Student: The target is an M24 family metallopeptidase from Streptomyces gardneri.

Target sequence: MGAPDRMDERLRTLSLVEAQRRAEALFAQADEENPADRIIGDDDIAFAGFGPVFDAYEVDFSRTFVLGDDPAKRRLRGDLAAVFAAGRHAFRADPDITGRQLYAEVERRASDAGWALGGRHAGHLVGVDPHETCDGAVAESYITPDNERPLRRVDRAGWRCRWILEIRLTDEKRGFGGLYEQLIDLT

Starting minibinder: MKFKLWVGIWDKDDGKIYEIFYDTDNGEPEITFDPSSSSPSPESEKKEKKLLKLFLFFYKKFKKL

Predicted complex (target, then binder):
């Protein structure tokens, strides 16, 4: 099985962008129809995610919905988008940014907003199963403090690395949180 | 088309996540509950119903794609 050529990379990029566009349109429609009207919740915070698979490439897209009026939960939802935007900015501003550096930036922004950064990582390579482990390379597939590699690199199979940024914020005192996840670039 | 769908609700009382995961390859949704609340109760059934409604809301939209 040969390494990808320029056409292979173009087709993958088009598939990832189209998957992202469909997820964005779907979630915009969901916001417009207001899921809270269809789901009776006292004061819940919920998330939904969509992972289309095109030619074996999965794009992960998640958004958080506040089903009640709790001001802290509503603030957390807004801060998810803000921390994601800060991570995207850091990624775009530094072509050599490593997983450690990007993780540190989003962790700092979460802390500055009064939240803990939840989960074991802040994102992963497109195509990597979050539950699958590989000998000696697990950290390099995730946005974590242990990943000292530039995120913009070519993987062992010759593919340009593409990344999902995954922001999970938690209020450790009250025990609630939210998720905001999508392609960090290409759109 | 092939896709995965996941929906989750943070539990307001203990901060735990209740989640449904669906993968078109598997044919049926996989429901994951906190192991500490494995015994059925009126509260856990209410959370499951909420989660199922949220899942169906998004599933219906994805079927239209």
């Amino acid at each position: 099985m040969g390494a990808p050529d320029r056409m292979d990379e173009r087709l993958r990029t088009l598939s990832l962008v189209e998957a992202q566009r469909r997820a964005e349109a779907l979630f915009a429609q969901a916001d417009e129809e207001n899921p809270a009207d269809r789901i009776i919740g006292d004061d819940d915070i919920a998330f939904a995610g969509f992972g289309p698979v095109f030619d074996a490439y999965e794009v992960d897209f998640s958004r958080t919905f506040v089903l009640g009026d709790d001001p802290a939960k509503r603030r957390l939802r807004g801060d998810l988008a803000a921390v994601f935007a800060a991570g995207r900015h850091a990624f775009r501003a530094d072509p050599d940014i490593t997983g450690r550096q990007l993780y540190a930036e989003v962790e700092r922004r979460a802390s500055d907003a009064g939240w803990a950064l939840g989960g074991r990582h802040a994102g992963h390579l497109v195509g990597v199963d979050p539950h699958e482990t590989c000998d000696g390379a697990v950290a390099e597939s995730y946005i974590t403090p242990d990943n000292e590699r530039p995120l913009r690199r070519v993987d062992r199979a010759g593919w340009r690395c593409r990344w999902i940024l995954e922001i999970r914020l938690t209020d450790e005192k009250r025990g609630f949180g939210g998720l905001y996840e999508q392609l960090i670039d290409l759109t | 088309m092939k896709f995965k769908l996941w929906v989750g609700i943070w539990d307001k009382d203990d901060g735990k996540i209740y989640e449904i995961f669906y993968d078109t390859d598997n044919g049926e949704p996989e429901i994951t509950f906190d192991p500490s609340s494995s015994s059925p109760s009126p509260e856990s059934e209410k959370k499951e119903k909420k989660l199922l409604k949220l899942f169906l809301f998004f599933y219906k939209k994805f079927k239209k794609l």

None of these binders has been made or assayed; their structures and binding effects are all predictions.

What does the first step, Phe3→Met + Lys4→Ile + Gly8→Ser + Phe58→Trp, do to the binder?

Tutor: It underperforms badly in silico. In the starting binder, Phe3 rests on target Phe50, Lys4 forms a salt bridge with target Glu58, and Gly8 shares a backbone hydrogen bond with target Phe47. Phe58, on the binder's helix, sits against target Ala30, Ala48 and Phe65, where tryptophan may be too bulky. The variant cannot be placed reliably, so the cause is uncertain.

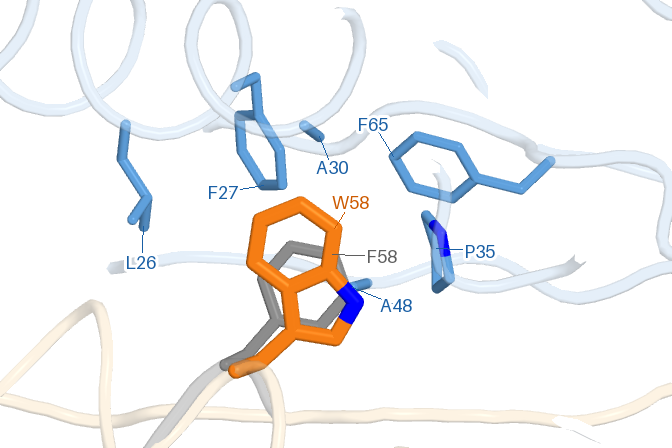
Phe58→Trp near target Ala30, Ala48 and Phe65, with the old side chain gray, the new one orange and target residues blue. Each close-up shows one of several predicted models, with close polar atoms joined by dashes; some don't hold up in repeat predictions, and the text doesn't count them.

Student: What about Val7→Gly + Trp10→Phe + Lys46→Asn + Phe62→Tyr?

Tutor: This is predicted to destabilize the complex. Glycine gives up the binder strand's packing against target Ala48. In the following loop, Phe10 reaches target Arg168 but lacks tryptophan's contacts with target Ile45 and Gly178. Binder Tyr62 keeps target Phe50 while losing Leu26 and Phe27. Reduced nonpolar packing is a plausible cause.

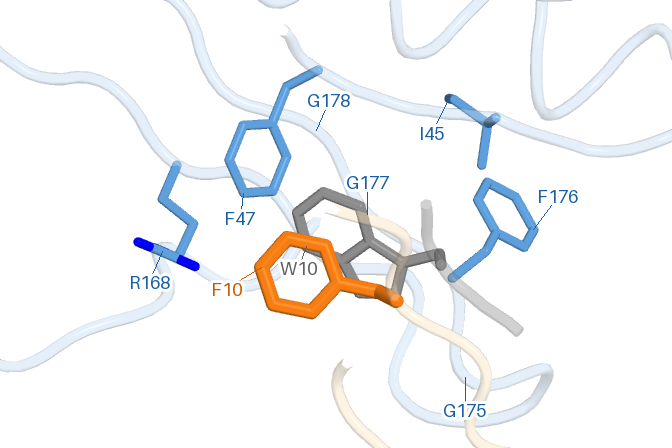
Trp10→Phe among target Ile45, Phe47, Arg168 and Phe176.

Student: And Phe3→Leu + Lys4→Ser + Lys46→Tyr + Phe57→Met?

Tutor: It falls far short in silico. Binder Leu3 still covers target Phe50, but Ser4 keeps only the backbone bond to target Gly51, losing the Glu58 salt bridge. On the binder's helix, Phe57 lies against target Ala30, Pro35 and Arg38, whereas methionine merely grazes the surface. Both losses may matter.

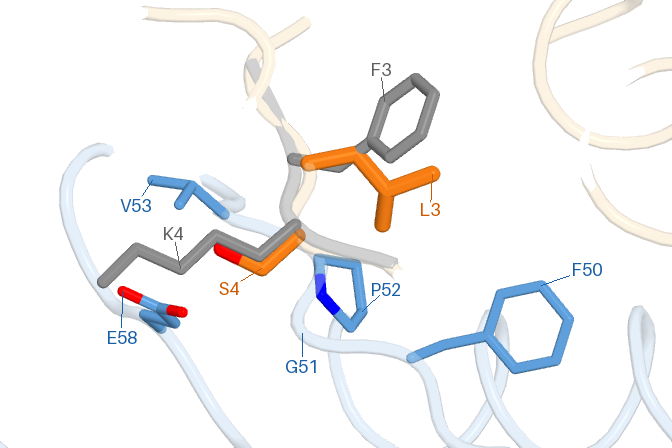
Lys4→Ser and Phe3→Leu beside target Phe50, Pro52 and Glu58.

Student: How does Phe3→Arg + Glu19→Gln + Leu54→Lys fare?

Tutor: Strong destabilization is predicted, with no dependable binding geometry. Binder Phe3 and Leu54 normally cover target Phe50 and Ile39, and charged side chains probably suit those greasy partners poorly. Binder Glu19, which touches target Phe47, changes too, so the blame cannot be divided.

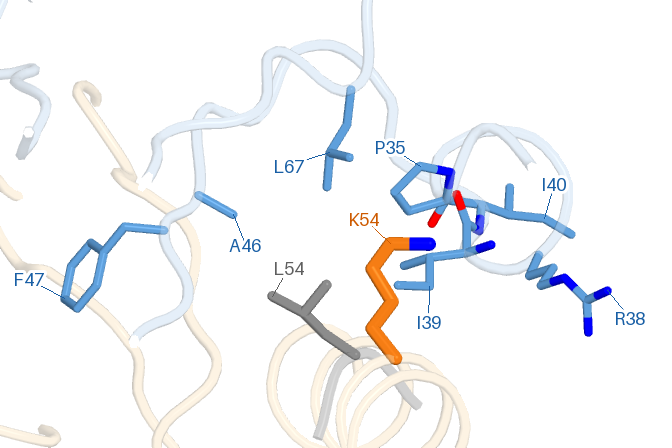
Leu54→Lys, overlaid on the earlier pose, near target Pro35, Arg38 and Ile39.

Student: What comes of Lys2→Glu + Lys12→Gly + Pro35→Gly + Phe62→Val?

Tutor: It outperforms the start in silico and becomes the incumbent, carrying all four replacements forward. Binder Glu2 keeps the backbone bond to target Val53 and adds packing there. Val62 retains target Leu26 and Phe50 but not Phe27, so a ring seems dispensable. Binder Gly12 only skims the target, and Gly35 makes no lasting contact. Meanwhile binder Trp10 trades packing on target Ile45 for Arg168 and Thr170, perhaps because the nearby glycine frees its loop. No replacement can be credited alone.

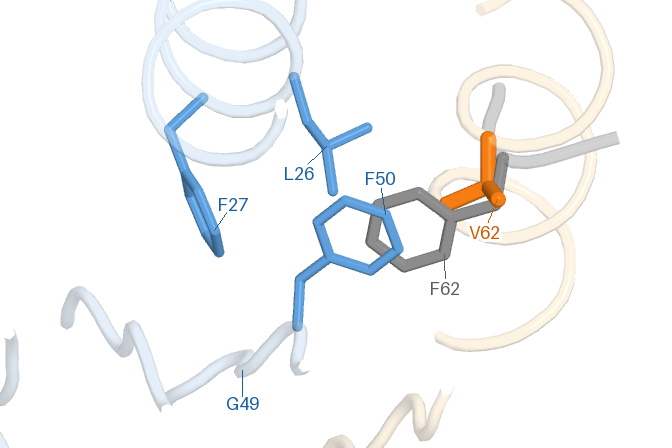
Phe62→Val beside target Leu26, Phe27 and Phe50.

Student: How about Glu2→Lys + Lys4→Arg + Leu54→Arg + Lys61→Ser?

Tutor: That underperforms the incumbent by a wide margin in silico. Binder position 2 keeps its contacts, but Arg4, although still positive, loses the bridge to target Glu58. Arg54 leaves target Ile39, and Ser61 gives up lysine's salt bridge with target Glu33. The unchanged binder Phe57 also loses packing, suggesting a less well seated helix.

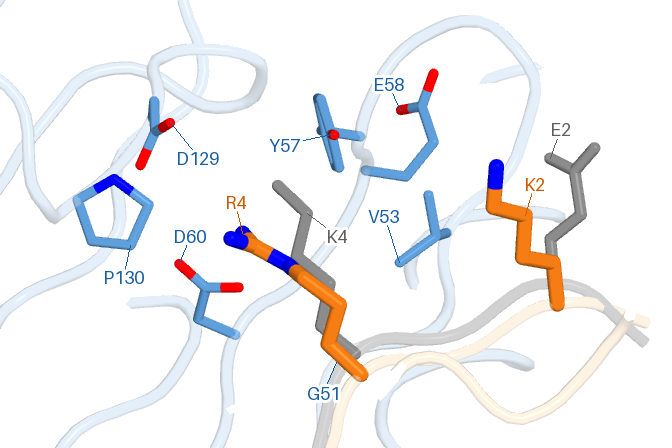
Lys4→Arg and Glu2→Lys near target Gly51, Val53 and Glu58.

Student: What happens with Phe3→Asp + Lys4→Arg + Lys47→Glu + Val62→Ala?

Tutor: The complex is predicted to be much less stable, and its arrangement is unclear. Binder Phe3 and Val62 both cover target Phe50, which aspartate and alanine would do poorly. Binder Lys47 pairs with target Asp44, so reversing its charge could turn attraction into repulsion.

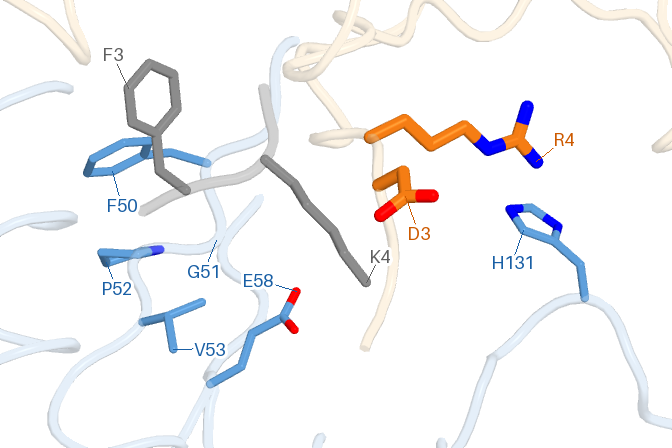
Lys4→Arg and Phe3→Asp, overlaid on the earlier pose, near target Phe50 and Glu58.

Student: And Lys4→Gln + Leu54→Glu + Phe57→Leu + Lys61→Glu?

Tutor: It underperforms severely in silico. With no trustworthy pose, only the old contacts offer clues. The step removes the lysines paired with target Glu58 and Glu33, puts a charge by target Ile39, and takes away the ring lying on target Pro35.

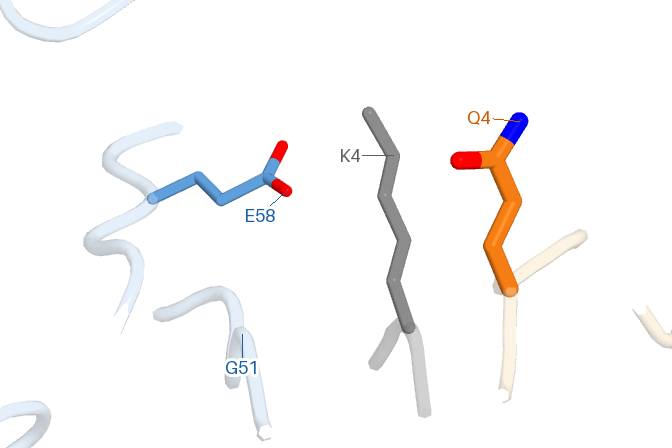
Lys4→Gln, overlaid on the earlier pose, beside target Gly51 and Glu58.

Student: What does Ile9→Val + Lys50→Arg + Phe58→Arg + Lys61→Met do?

Tutor: It is predicted to destabilize the complex greatly, leaving the new contacts uncertain. The first two replacements are chemically mild. Likelier causes are binder Arg58, which brings charge to the nonpolar patch of target Leu26, Phe27, Ala30, Ala48 and Phe65, and Met61, which cannot form a salt bridge with target Glu33.

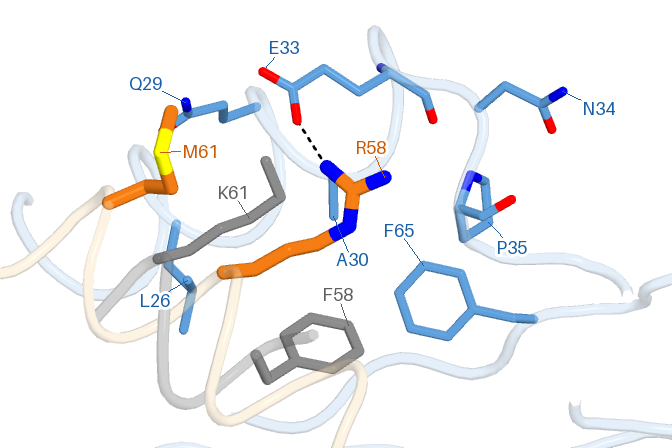
Phe58→Arg and Lys61→Met near target Leu26, Ala30, Glu33 and Phe65.

Student: How does Phe3→Tyr + Lys47→Ser + Lys53→Arg + Lys61→Pro compare?

Tutor: In silico it trails the incumbent by a long way. Binder Tyr3 keeps target Phe50 and adds a hydrogen bond to Arg22, but the salt bridges to target Asp44 and Glu33 disappear. Binder residues 53 and 54 shift from target Ile39 to Ile40. Proline, lacking a backbone NH, may also distort the helix.

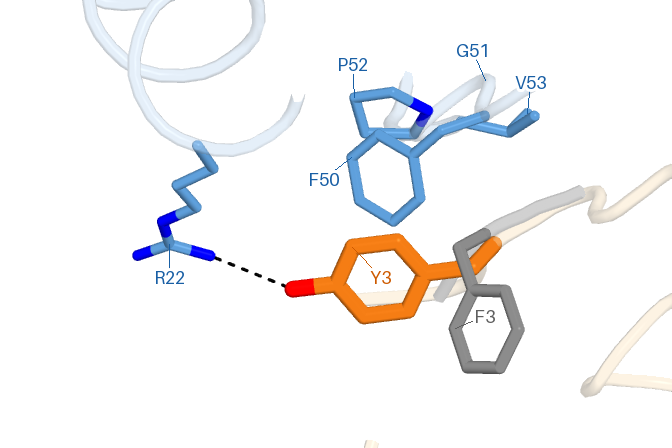
Phe3→Tyr beside target Arg22, Phe50 and Pro52.

Student: What about Gly8→Pro + Lys50→Arg + Lys61→Ala?

Tutor: A large loss of stability is predicted. Binder Pro8 touches target Phe47 but loses glycine's backbone hydrogen bond, as proline cannot donate one. Arg50 exchanges the bridge to target Asp44 for packing on Leu67, and Ala61 no longer reaches target Glu33. A new bridge from binder Lys46 to target Asp42 apparently fails to compensate.

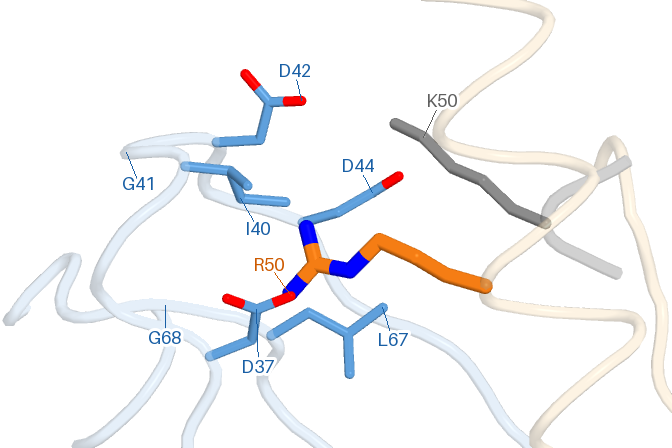
Lys50→Arg near target Asp42, Asp44 and Leu67.

Student: And Glu19→Phe + Phe58→Ala + Lys61→Arg?

Tutor: This step underperforms in silico. Binder Ala58 vacates the nonpolar patch, Arg61 fails to keep the bridge to target Glu33, and binder Leu54 and Phe57 lose packing as well. Phe19 finds target His131, which might soften the loss, though its effect is not isolated.

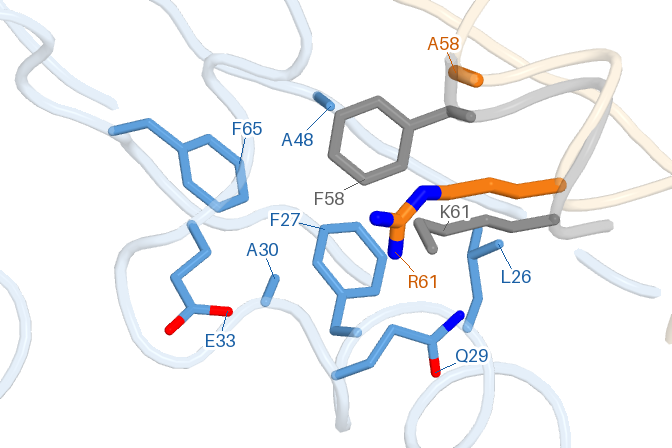
Lys61→Arg and Phe58→Ala near target Leu26, Glu33, Ala48 and Phe65.

Student: What follows from Glu2→Trp + Trp6→Ser + Val7→Glu + Lys50→Glu?

Tutor: Marked destabilization is predicted, without a credible docked structure. The incumbent's Trp6 spreads over target Phe47, Gly49, Phe50, Gly51 and Asp60 and hydrogen-bonds to Ser62, a span serine cannot cover. The new glutamates would also face nonpolar target Ala48 and acidic Asp44, probably both poor matches.

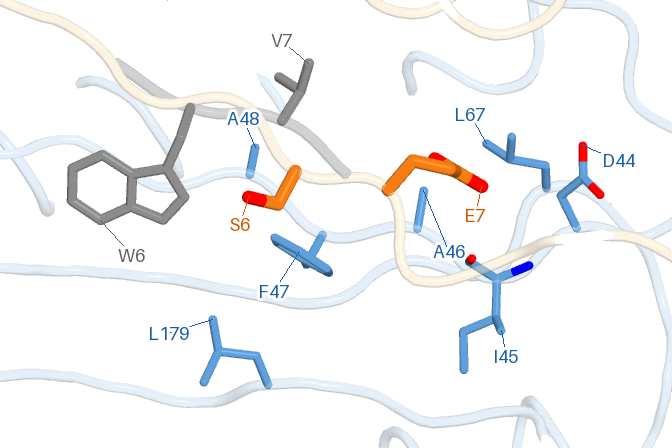
Trp6→Ser and Val7→Glu, overlaid on the earlier pose, near target Ala46, Phe47 and Ala48.

Student: How does Phe3→Glu + Phe57→Val + Phe58→Asn + Lys61→Met do?

Tutor: It heavily underperforms in silico, and no clear binding mode emerges. The binder loses the rings covering target Phe50 and the surface around target Ala30, along with the charge facing target Glu33. That probably leaves too little nonpolar surface to bury.

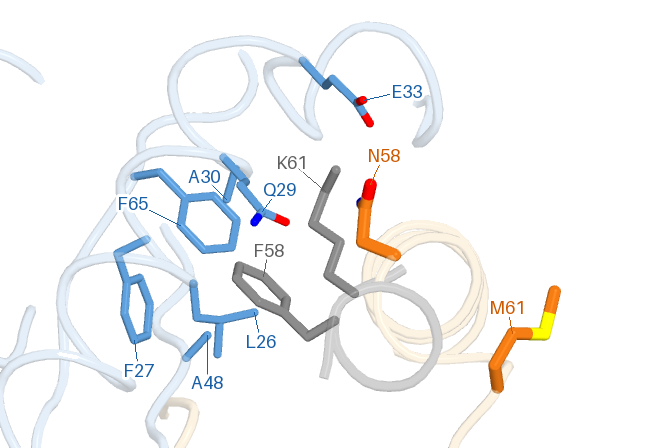
Lys61→Met and Phe58→Asn, overlaid on the earlier pose, near target Ala30, Glu33 and Phe65.

Student: What about Phe33→Ile + Ser38→Val + Leu54→Tyr?

Tutor: This is predicted to stabilize the complex, and all three replacements pass into the new incumbent. Where binder Leu54 touches only target Ile39, tyrosine also reaches Pro35 and Ala46, its broad ring plausibly covering more nonpolar surface. Binder positions 33 and 38 have no persistent target contact before or after. Tyr54 is therefore the likeliest contributor, although the others could act through the fold.

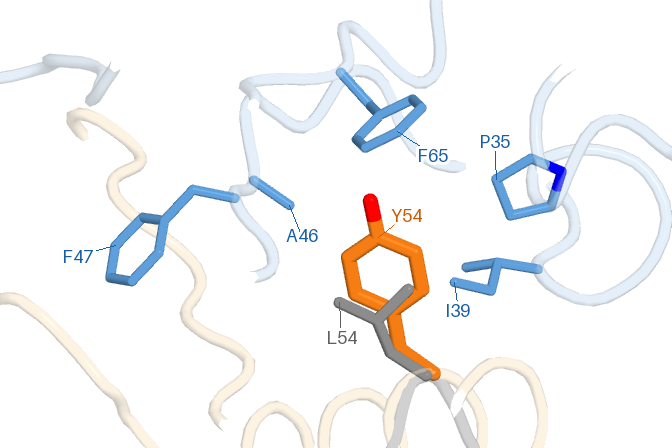
Leu54→Tyr among target Pro35, Ile39 and Ala46.

Student: And Leu5→Asn + Val7→Phe + Glu19→Leu + Phe58→Met?

Tutor: It lags far behind in silico, and its placement is unreliable. Binder Leu5 and Val7 lie on target Phe50 and Ala48, where asparagine may be too polar and phenylalanine too large, respectively. The step also alters binder Glu19, beside target Phe47, and swaps Phe58's flat ring for a flexible chain.

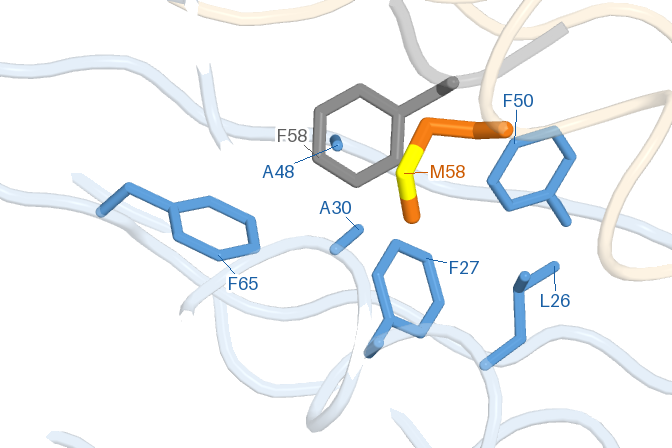
Phe58→Met among target Leu26, Phe27, Ala48 and Phe65.

Student: What is the effect of Ile17→Leu + Glu19→Pro + Phe57→Tyr + Lys64→Arg?

Tutor: It is predicted to destabilize the complex sharply. Binder positions 17 and 19 both stop packing against target Phe47, and Trp10 loses its backbone bond to target Ile45. Proline may be disturbing the binder's second strand. Binder Tyr57 gains a hydrogen bond to target Glu33 but leaves Ala30, while position 64 has little contact either way.

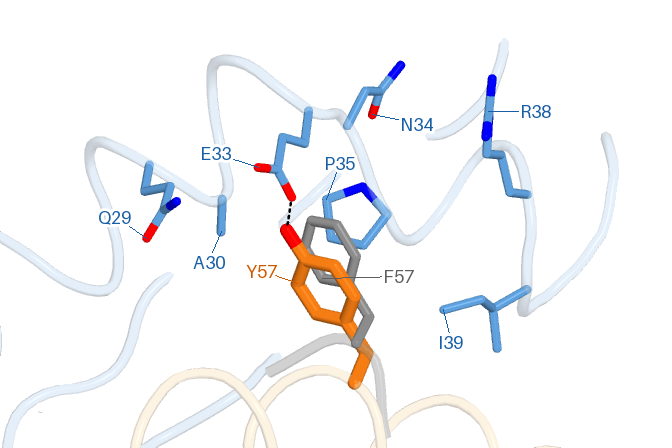
Phe57→Tyr near target Ala30, Glu33, Pro35 and Ile39.

Student: How does Gly8→Leu + Trp10→Phe + Lys53→Arg + Val62→Glu fare?

Tutor: It underperforms greatly in silico, with no convincing pose. Binder Leu8 may crowd the strand pairing at target Phe47, Phe10 offers a smaller ring to target Thr170 and Phe176 through Gly178, and Glu62 would bring charge to target Leu26 and Phe50. Binder Lys53 has no stable contact to lose.

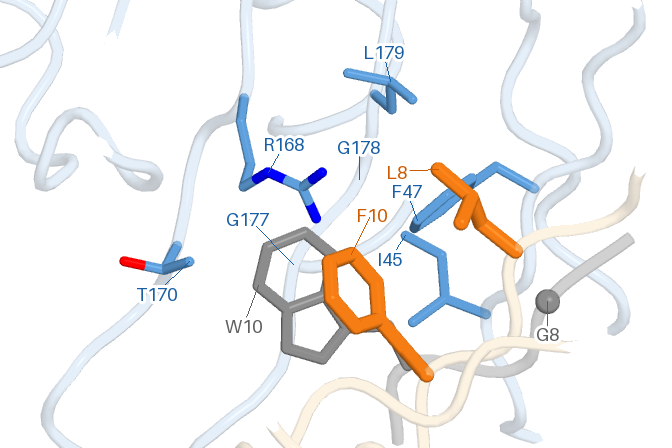
Trp10→Phe and Gly8→Leu near target Ile45, Phe47, Thr170 and Gly177.

Student: Which design is best overall?

Tutor: The incumbent carrying Lys2→Glu + Lys12→Gly + Phe33→Ile + Pro35→Gly + Ser38→Val + Leu54→Tyr + Phe62→Val. It far outperforms the start in silico, and its interface is predicted with confidence.

Final sequence: MEFKLWVGIWDGDDGKIYEIFYDTDNGEPEITIDGSSVSPSPESEKKEKKLLKYFLFFYKKVKKL

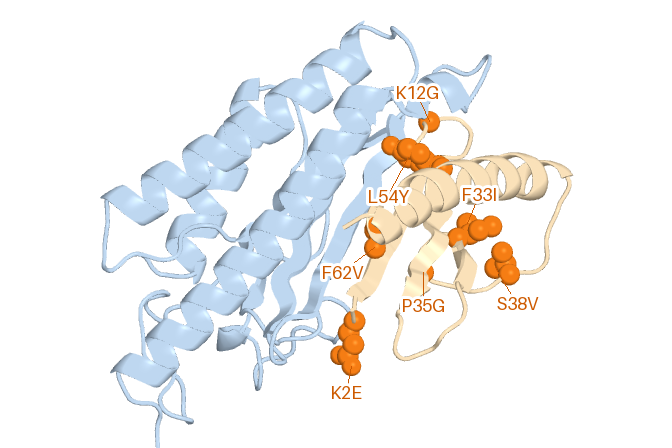
The whole final complex, with the target pale blue, the binder pale orange and side chains that differ from the start as orange spheres.

Student: What does this target want from a binder?

Tutor: The predictions favor a binder segment, residues 2 to 10, whose backbone pairs along target Ile45 to Val53. It carries Phe3 and Leu5 against target Phe50, Lys4 for target Glu58, compact Val7 on target Ala48, glycine at 8, and broad tryptophans at 6 and 10.

They also favor a helix with a largely aromatic face: binder Tyr54 and Phe57 around target Pro35, Phe58 in the patch by target Phe27 and Phe65, and a nonpolar residue at 62, where valine suffices. Binder Lys50 and Lys61 meet target Asp44 and Glu33 at the edges.

Because the replacements come in groups, these individual preferences are inferences. The predictions disfavor charges on the nonpolar patches, shrinking the aromatics at binder positions 6, 10, 57 and 58, and proline in the contacting strands or helix. Even arginine is a doubtful substitute for lysine at binder positions 4, 50 and 61, since it loses the salt bridge wherever its contacts can be modelled.